# Mutating a minibinder against glutathione S-transferase U19

Glutathione S-transferase U19 belongs to a family of enzymes that attach glutathione to reactive molecules.

Target sequence: MANEVILLDFWPSMFGMRTRIALREKGVEFEYREEDLRNKSPLLLQMNPIHKKIPVLIHNGKPVNESIIQVQYIDEVWSHKNPILPSDPYLRAQARFWADFIDKKLYDAQRKVWATKGEEQEAGKKDFIEILKTLESELGDKPYFSGDDFGYVDIALIGFYTWFPAYEKFANFSIESEVPKLIAWVKKCLQRESVAKSLPDPEKVTEFVSELRKKFVPE

Starting minibinder, 87 residues: SKRVLKIAEELRERVRKAVKNDFKNDKKAKGDDDDSDDVDESEYDDEQKELLRLTDDFVDGIAKNGEPTAKQKNDASKAFMDLFIGR

Co-folded model of the target and the binder:
């Protein structure tokens, strides 16, 4: 039988990485389709007509859009293996809060780290470090954000690691020096097959970010 | 700053081309066979129009003031990232 799960994606997207990891945590076979975002496929535009963005999860011909919603959908459809969200309503709410914090705070802050220079970059770097320290505090002494097991918040965050070397290069700092417990958590996550197979090489991401930076910081 | 303006104009050209491709490919997905390179930009959706506006503001900031404002830079880089990185 042909693969009934298709993922329309873009290789350095930390959002697409979430869906790759969730599918692999569930042992779900899927067809990965790399999109050319300068010339998006008719399928992408058909399946996500509102936002026209990746990742798009297509399950039995039906689209699920938004990476954080896709992870929840995957958790519900393949509910018998490696639960991603806890069953307790309060713990589910807390997990969703931290994923929302990542999407609203971390994503916005990281852009200033690599896409600006001078005083604006220094201010953005300070914000970025503070946000990572907030996340490190939430991690605490737990092996994963979700507790003893890898879960929803871990999936929401881990893909950002692939961009860390770019941030360090362009803003001239060490993330490990600022948040060593968070980096230990990254190393632990990378030991999981689902993560190792889903995350691109950070050196290649740095090359990609370098080309983007030339557009916003031409010098 | 003439070099900076030229780079910004190249970014604008890339964005405009990407939006045009999206518009044409969306028509193909809906069964429209018009292969014309002429597009009516008034038919772009709100997100497409906003991306173009923010990109134009960024270029105009450089042309008028030698550099964009922090708001222009922030808005343009955010919109560009959203175009390519997803959600």

The site on the target mixes basic residues (R38, K40, K52, K53, R111, K215), a few acidic ones (E66, E120) and aromatic side chains (F15, Y107, W114, W163, F216). The starting binder met it mainly through helices 1 and 3 and its C-terminal tail.

All structures and binding effects here came from computational prediction rather than laboratory measurement. Each candidate was built from and compared with the parent sequence, the best design at that point.

## Candidate 1: D45Y

The D45Y variant was predicted to engage the target far less strongly than the parent sequence did. Binder D45, in a loop, had formed a salt bridge with target K52. Tyrosine is bulky and uncharged, so losing that pairing is a likely cause, though the variant could not be placed reliably on the target.

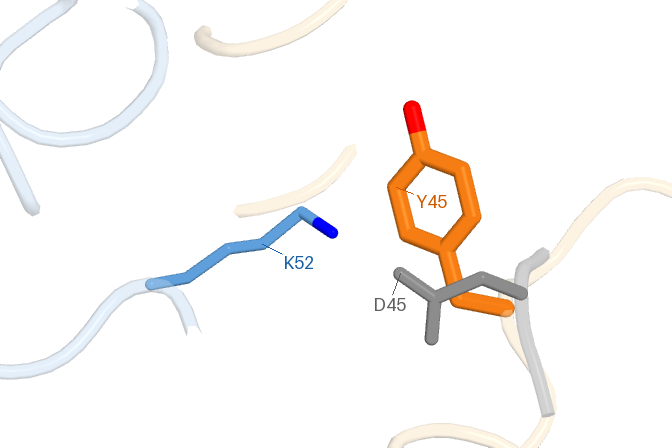
D45Y beside target K52, with the old side chain in gray, the new one in orange and the target in blue. In every panel, a dashed line is a polar contact in that particular model; the text follows the consensus of the predictions, so the two can differ.

## Candidate 2: R87M

With R87M, the binder's predicted affinity fell. Its terminal arginine had made a hydrogen bond to target H51 and a salt bridge to target E66, while its backbone bonded to target I54 and S67. Methionine cannot replace those polar side-chain bonds, which may have mattered, but its own contacts remained uncertain.

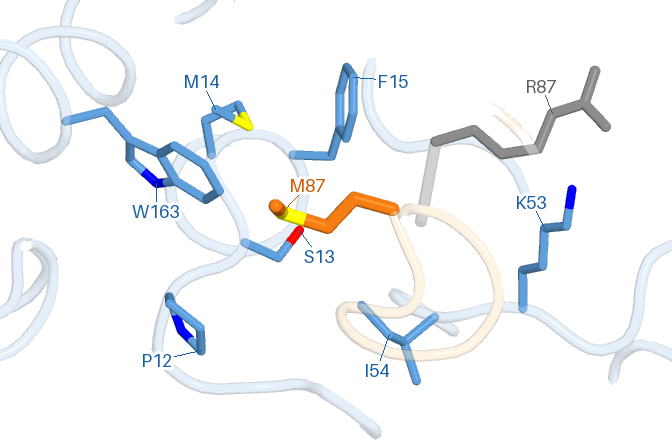
R87M laid onto the earlier design's pose, near target F15, K53 and I54.

## Candidate 3: N25F and A76F

When N25F and A76F were introduced, the modelled complex was far weaker. In binder helix 1, N25 had hydrogen-bonded to target N39 and the backbone of K40. In helix 3, A76 had only grazed target F216. Lost hydrogen bonds or crowding by either ring could be responsible, but no dependable structure emerged and neither mutation was tested alone.

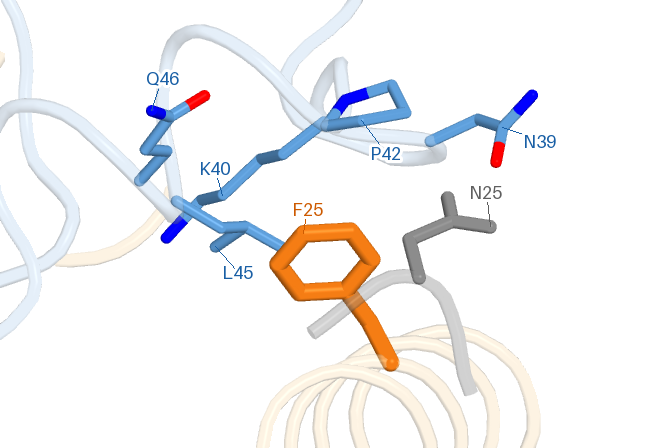
N25F with target N39, K40 and P42.

## Candidate 4: I85G

In the presence of I85G, predicted binding was greatly diminished. Binder I85, at the end of helix 3, had nestled against target S13, F15, Y107, W163 and F208. The variant's position on the target was unclear, but glycine has no side chain and would presumably leave this largely aromatic pocket empty.

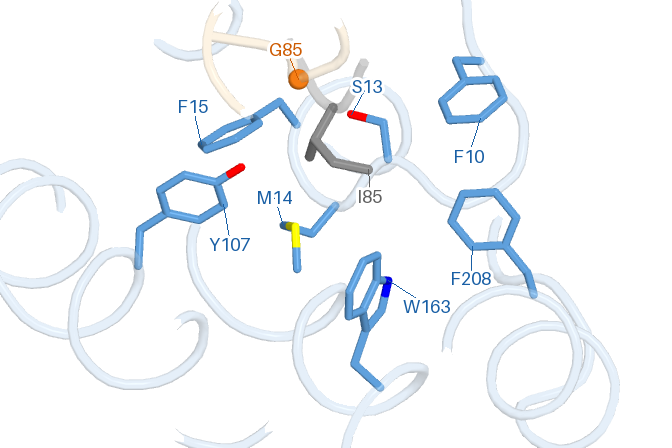
I85G among target S13, F15, Y107, W163 and F208.

## Candidate 5: K73R

For the K73R variant, the computed strength of binding grew substantially. In binder helix 3, K73 had formed a salt bridge with target E120. Arginine instead lay against target T116, K117 and F216 and hydrogen-bonded to the F216 backbone. Its broad, flat guanidinium group can both pack and donate hydrogen bonds, which apparently outweighed the like charge of K117.

Elsewhere, binder V4 and K28 gained contacts with target E219 and P42, respectively, while binder I85 lost touch with target F208. K73R was carried forward.

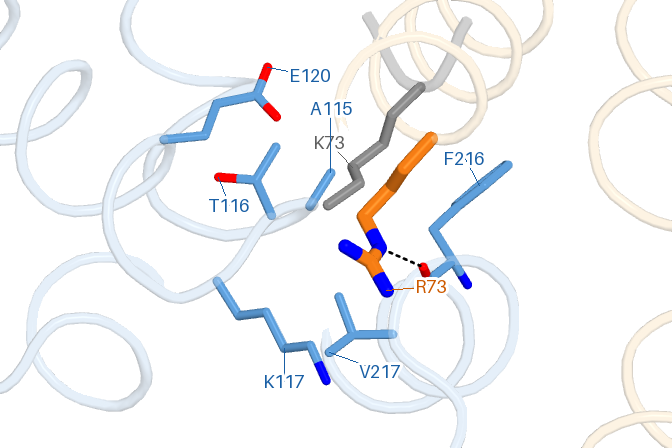
K73R with target T116, K117, E120 and F216.

## Candidate 6: A18S and A29G

The predicted effect of A18S and A29G, judged against the parent sequence, was about neutral. Both sit in binder helix 1. Serine rested against target R38 as alanine had. Glycine gave up most of A29's contact with target P42, L45 and Q46, and binder K28 also left P42. This patch seemed to contribute little, and neither mutation was kept.

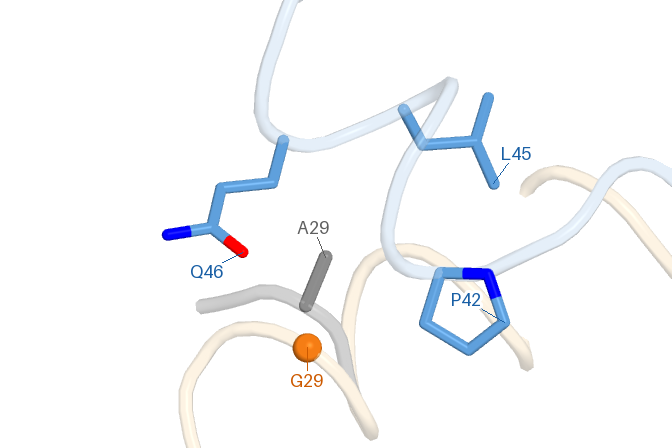
A29G beside target P42, L45 and Q46.

## Candidate 7: K17F and R87M

The variant carrying K17F and R87M was predicted to engage the target less strongly than the parent sequence did. Position 17 in binder helix 1 only brushed target R38 before and after. Binder M87 kept the backbone bonds to target I54 and S67 but lost the H51 hydrogen bond and E66 salt bridge. Binder E47 also lost its salt bridge with target K53. Given its earlier result alone, R87M was the likelier cause.

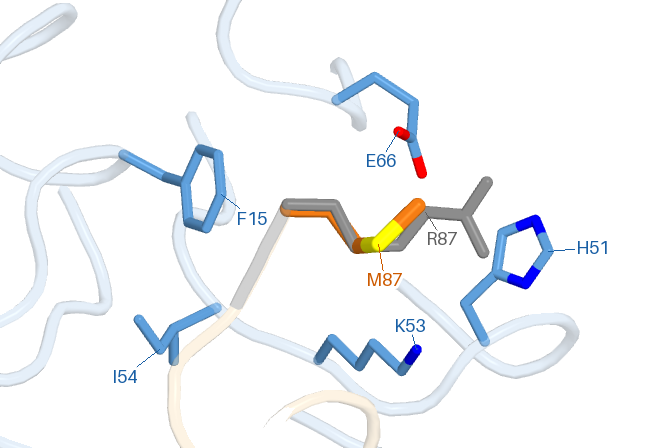
R87M with target H51, K53, I54 and E66.

## Candidate 8: R14D and R87Y

With R14D and R87Y, predicted affinity held roughly steady. In binder helix 1, R14 had sat near the like charges of target R38 and K215, whereas aspartate formed a salt bridge with K215. Binder Y87 kept the backbone bonds and leaned on target F15, but gave up H51 and E66. Binder I85 also lost contact with target Y107 and W163. Gains and losses may have cancelled, and the parent sequence stayed.

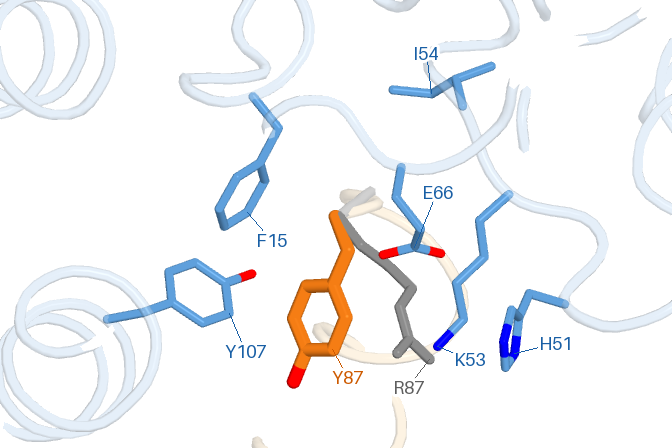
R87Y with target F15, H51, I54 and E66.

## Candidate 9: R14M and F80Y

When R14M and F80Y were introduced, the modelled complex was tighter. Binder M14 packed against target R38 and K215, plausibly because a flexible, neutral side chain can lie along theirs without repulsion. In binder helix 3, Y80 retained phenylalanine's contacts with target L212 and F216. The clearer change was at position 14, but neither mutation was isolated. Both were carried forward.

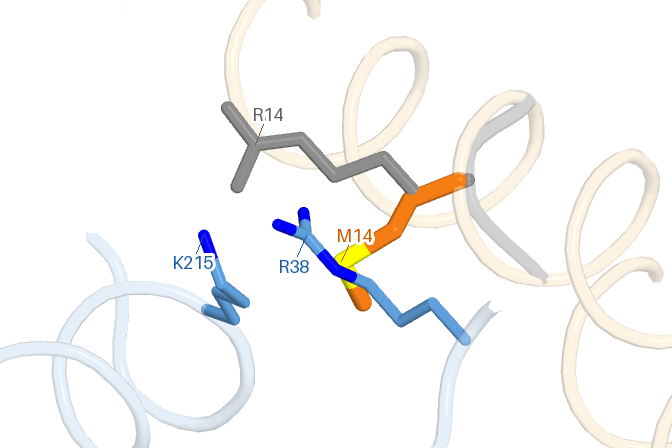
R14M beside target R38 and K215.

## Candidate 10: L83Y and F84V

In the presence of L83Y and F84V, predicted binding was enhanced. In binder helix 3, Y83 kept a backbone hydrogen bond to target K40 and added packing against it, as suits an aromatic ring beside lysine's long carbon chain. The smaller V84 still reached target L37.

Binder D22 traded its salt bridge with target K40 for a bond to that residue's backbone, and binder D26 gained a salt bridge with target K52. Binder M81 lost a backbone bond to target Y107. The benefit may have come from this wider rearrangement, and both mutations joined the parent sequence.

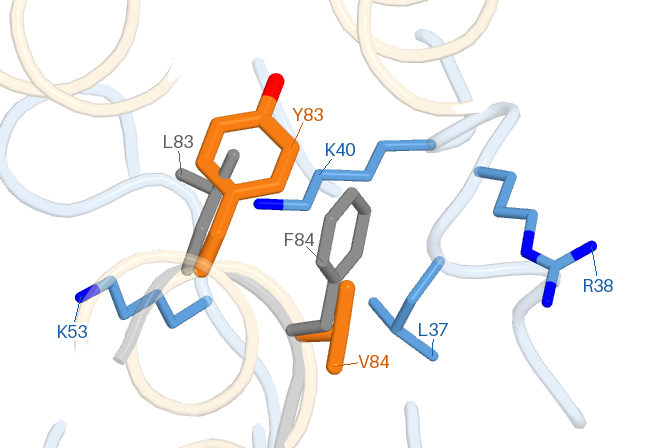
L83Y and F84V with target L37, R38, K40 and K53.

## Candidate 11: A70T and N74Q

For the A70T and N74Q variant, computed binding strength stayed about the same. In binder helix 3, T70 made fuller contact with target E120, while Q74 bonded to E120 in place of target R111. Binder D82 gained a hydrogen bond to target Y107, but binder R73 and M81 lost packing against target K117 and R111, respectively. It looked like an even trade, and neither mutation was kept.

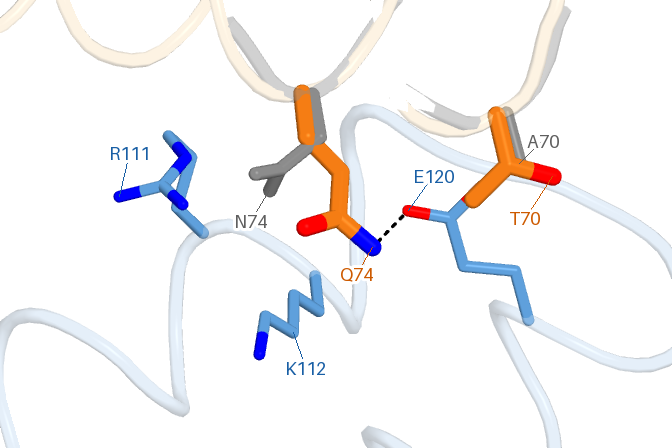
A70T and N74Q near target R111, K112 and E120.

## Candidate 12: R73Y and D82R

The predicted effect of R73Y and D82R was a large reduction in binding. In binder helix 3, Y73 hydrogen-bonded to target K117 but lost the contact with T116 and the bond to the F216 backbone. R82 lost aspartate's backbone bond to target K53 and brought positive charge to a basic region. Binder D22 and E47 also lost their holds on target K40 and K53. Either mutation could have driven the decline.

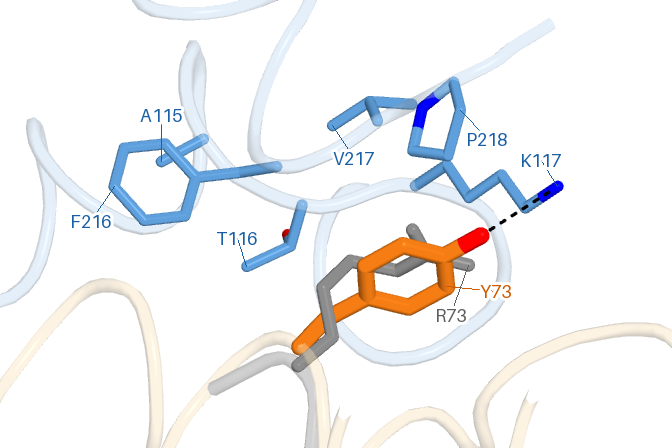
R73Y with target T116, K117 and F216.

## Candidate 13: R87S

The R87S variant was predicted to engage the target about as strongly as the parent sequence did. Serine lost the contacts with target H51 and K53, but kept the backbone bonds to I54 and S67 and replaced the E66 salt bridge with a hydrogen bond. Arginine therefore seemed dispensable. Serine's polar group may explain why it fared better than methionine, although their parent sequences differed. R87S was not adopted.

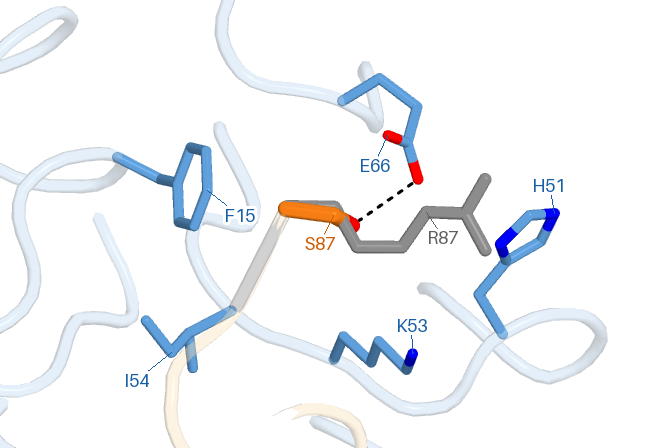
R87S with target H51, K53, I54 and E66.

## Candidate 14: D22N and N74S

With D22N and N74S, predicted affinity changed little. Binder N22 bonded to the backbones of target L37 and N39 as well as K40. Binder S74 kept the bonds to target R111 and added one to E120, while binder M81 lost its packing against R111. The extra hydrogen bonds brought no evident gain, perhaps because they merely replaced bonds to water. The parent sequence stayed.

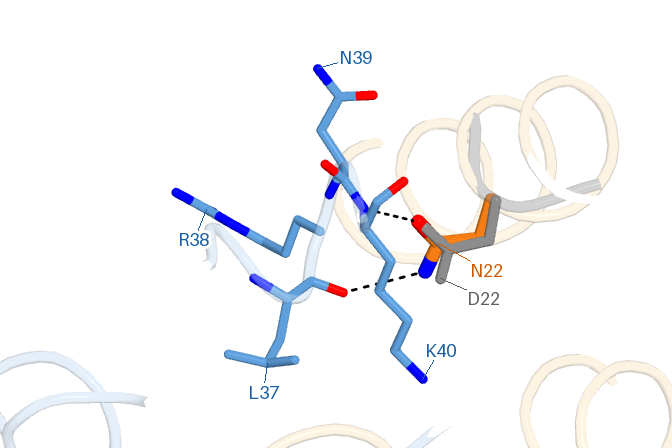
D22N beside target L37, R38, N39 and K40.

## Candidate 15: D22K and D45F

When D22K and D45F were introduced, the modelled complex was far weaker. Binder K22 touched target K40, L45 and K52, but lost the bond to the K40 backbone and put a like charge beside K52. Binder F45 scarcely reached that lysine, which lost its salt bridges with both binder D45 and D26. The mutations were not separated, but as with D45Y, the result suggested that target K52 needs acidic partners.

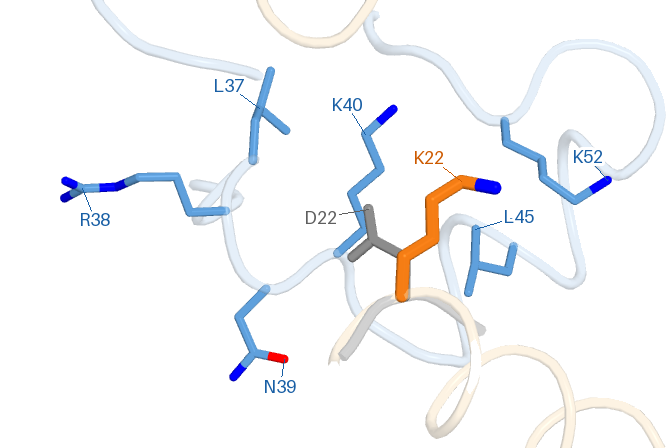
D22K with target K40, L45 and K52.

## The final design: R14M, K73R, F80Y, L83Y and F84V

Candidate 10 was the best overall. It had a confidently modelled interface and was predicted to bind far better than the starting design.

Final sequence: SKRVLKIAEELREMVRKAVKNDFKNDKKAKGDDDDSDDVDESEYDDEQKELLRLTDDFVDGIAKNGEPTAKQRNDASKAYMDYVIGR

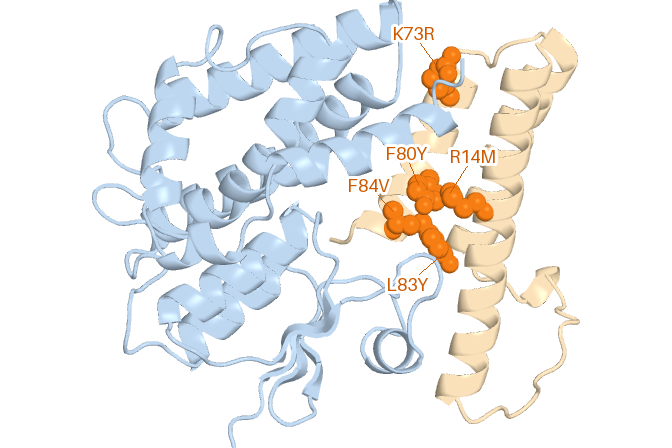
The final complex, with the target in pale blue, the binder in pale orange and the side chains that differ from the start as orange spheres.

## What this target wants from a binder

Along binder helix 3, the predictions favor arginine at 73, reaching the backbone of target F216, and a hydrophobic side chain such as isoleucine at 85, filling the pocket of target F15, Y107 and W163. Single mutations support both. In the final model, binder M81 also lay against target W114 and W163, and binder N74 and S77 bonded to target R111.

Facing the target's basic residues, the predictions favor aspartate at binder position 45, joined by D26, to pair with target K52. They also favor hydrogen-bonding side chains at binder positions 22 and 25 for the target's N39 and K40 loop. Binder M14 with Y80, and Y83 with V84, are supported as pairs. Binder position 87 held the target through its backbone and accepted arginine or serine, or tyrosine alongside R14D.

The predictions argue against glycine at binder position 85, methionine at 87 and aromatic rings at 45. On evidence from paired mutations only, they also discourage positive charge at 22 or 82, tyrosine at 73, and phenylalanine at 25 or 76.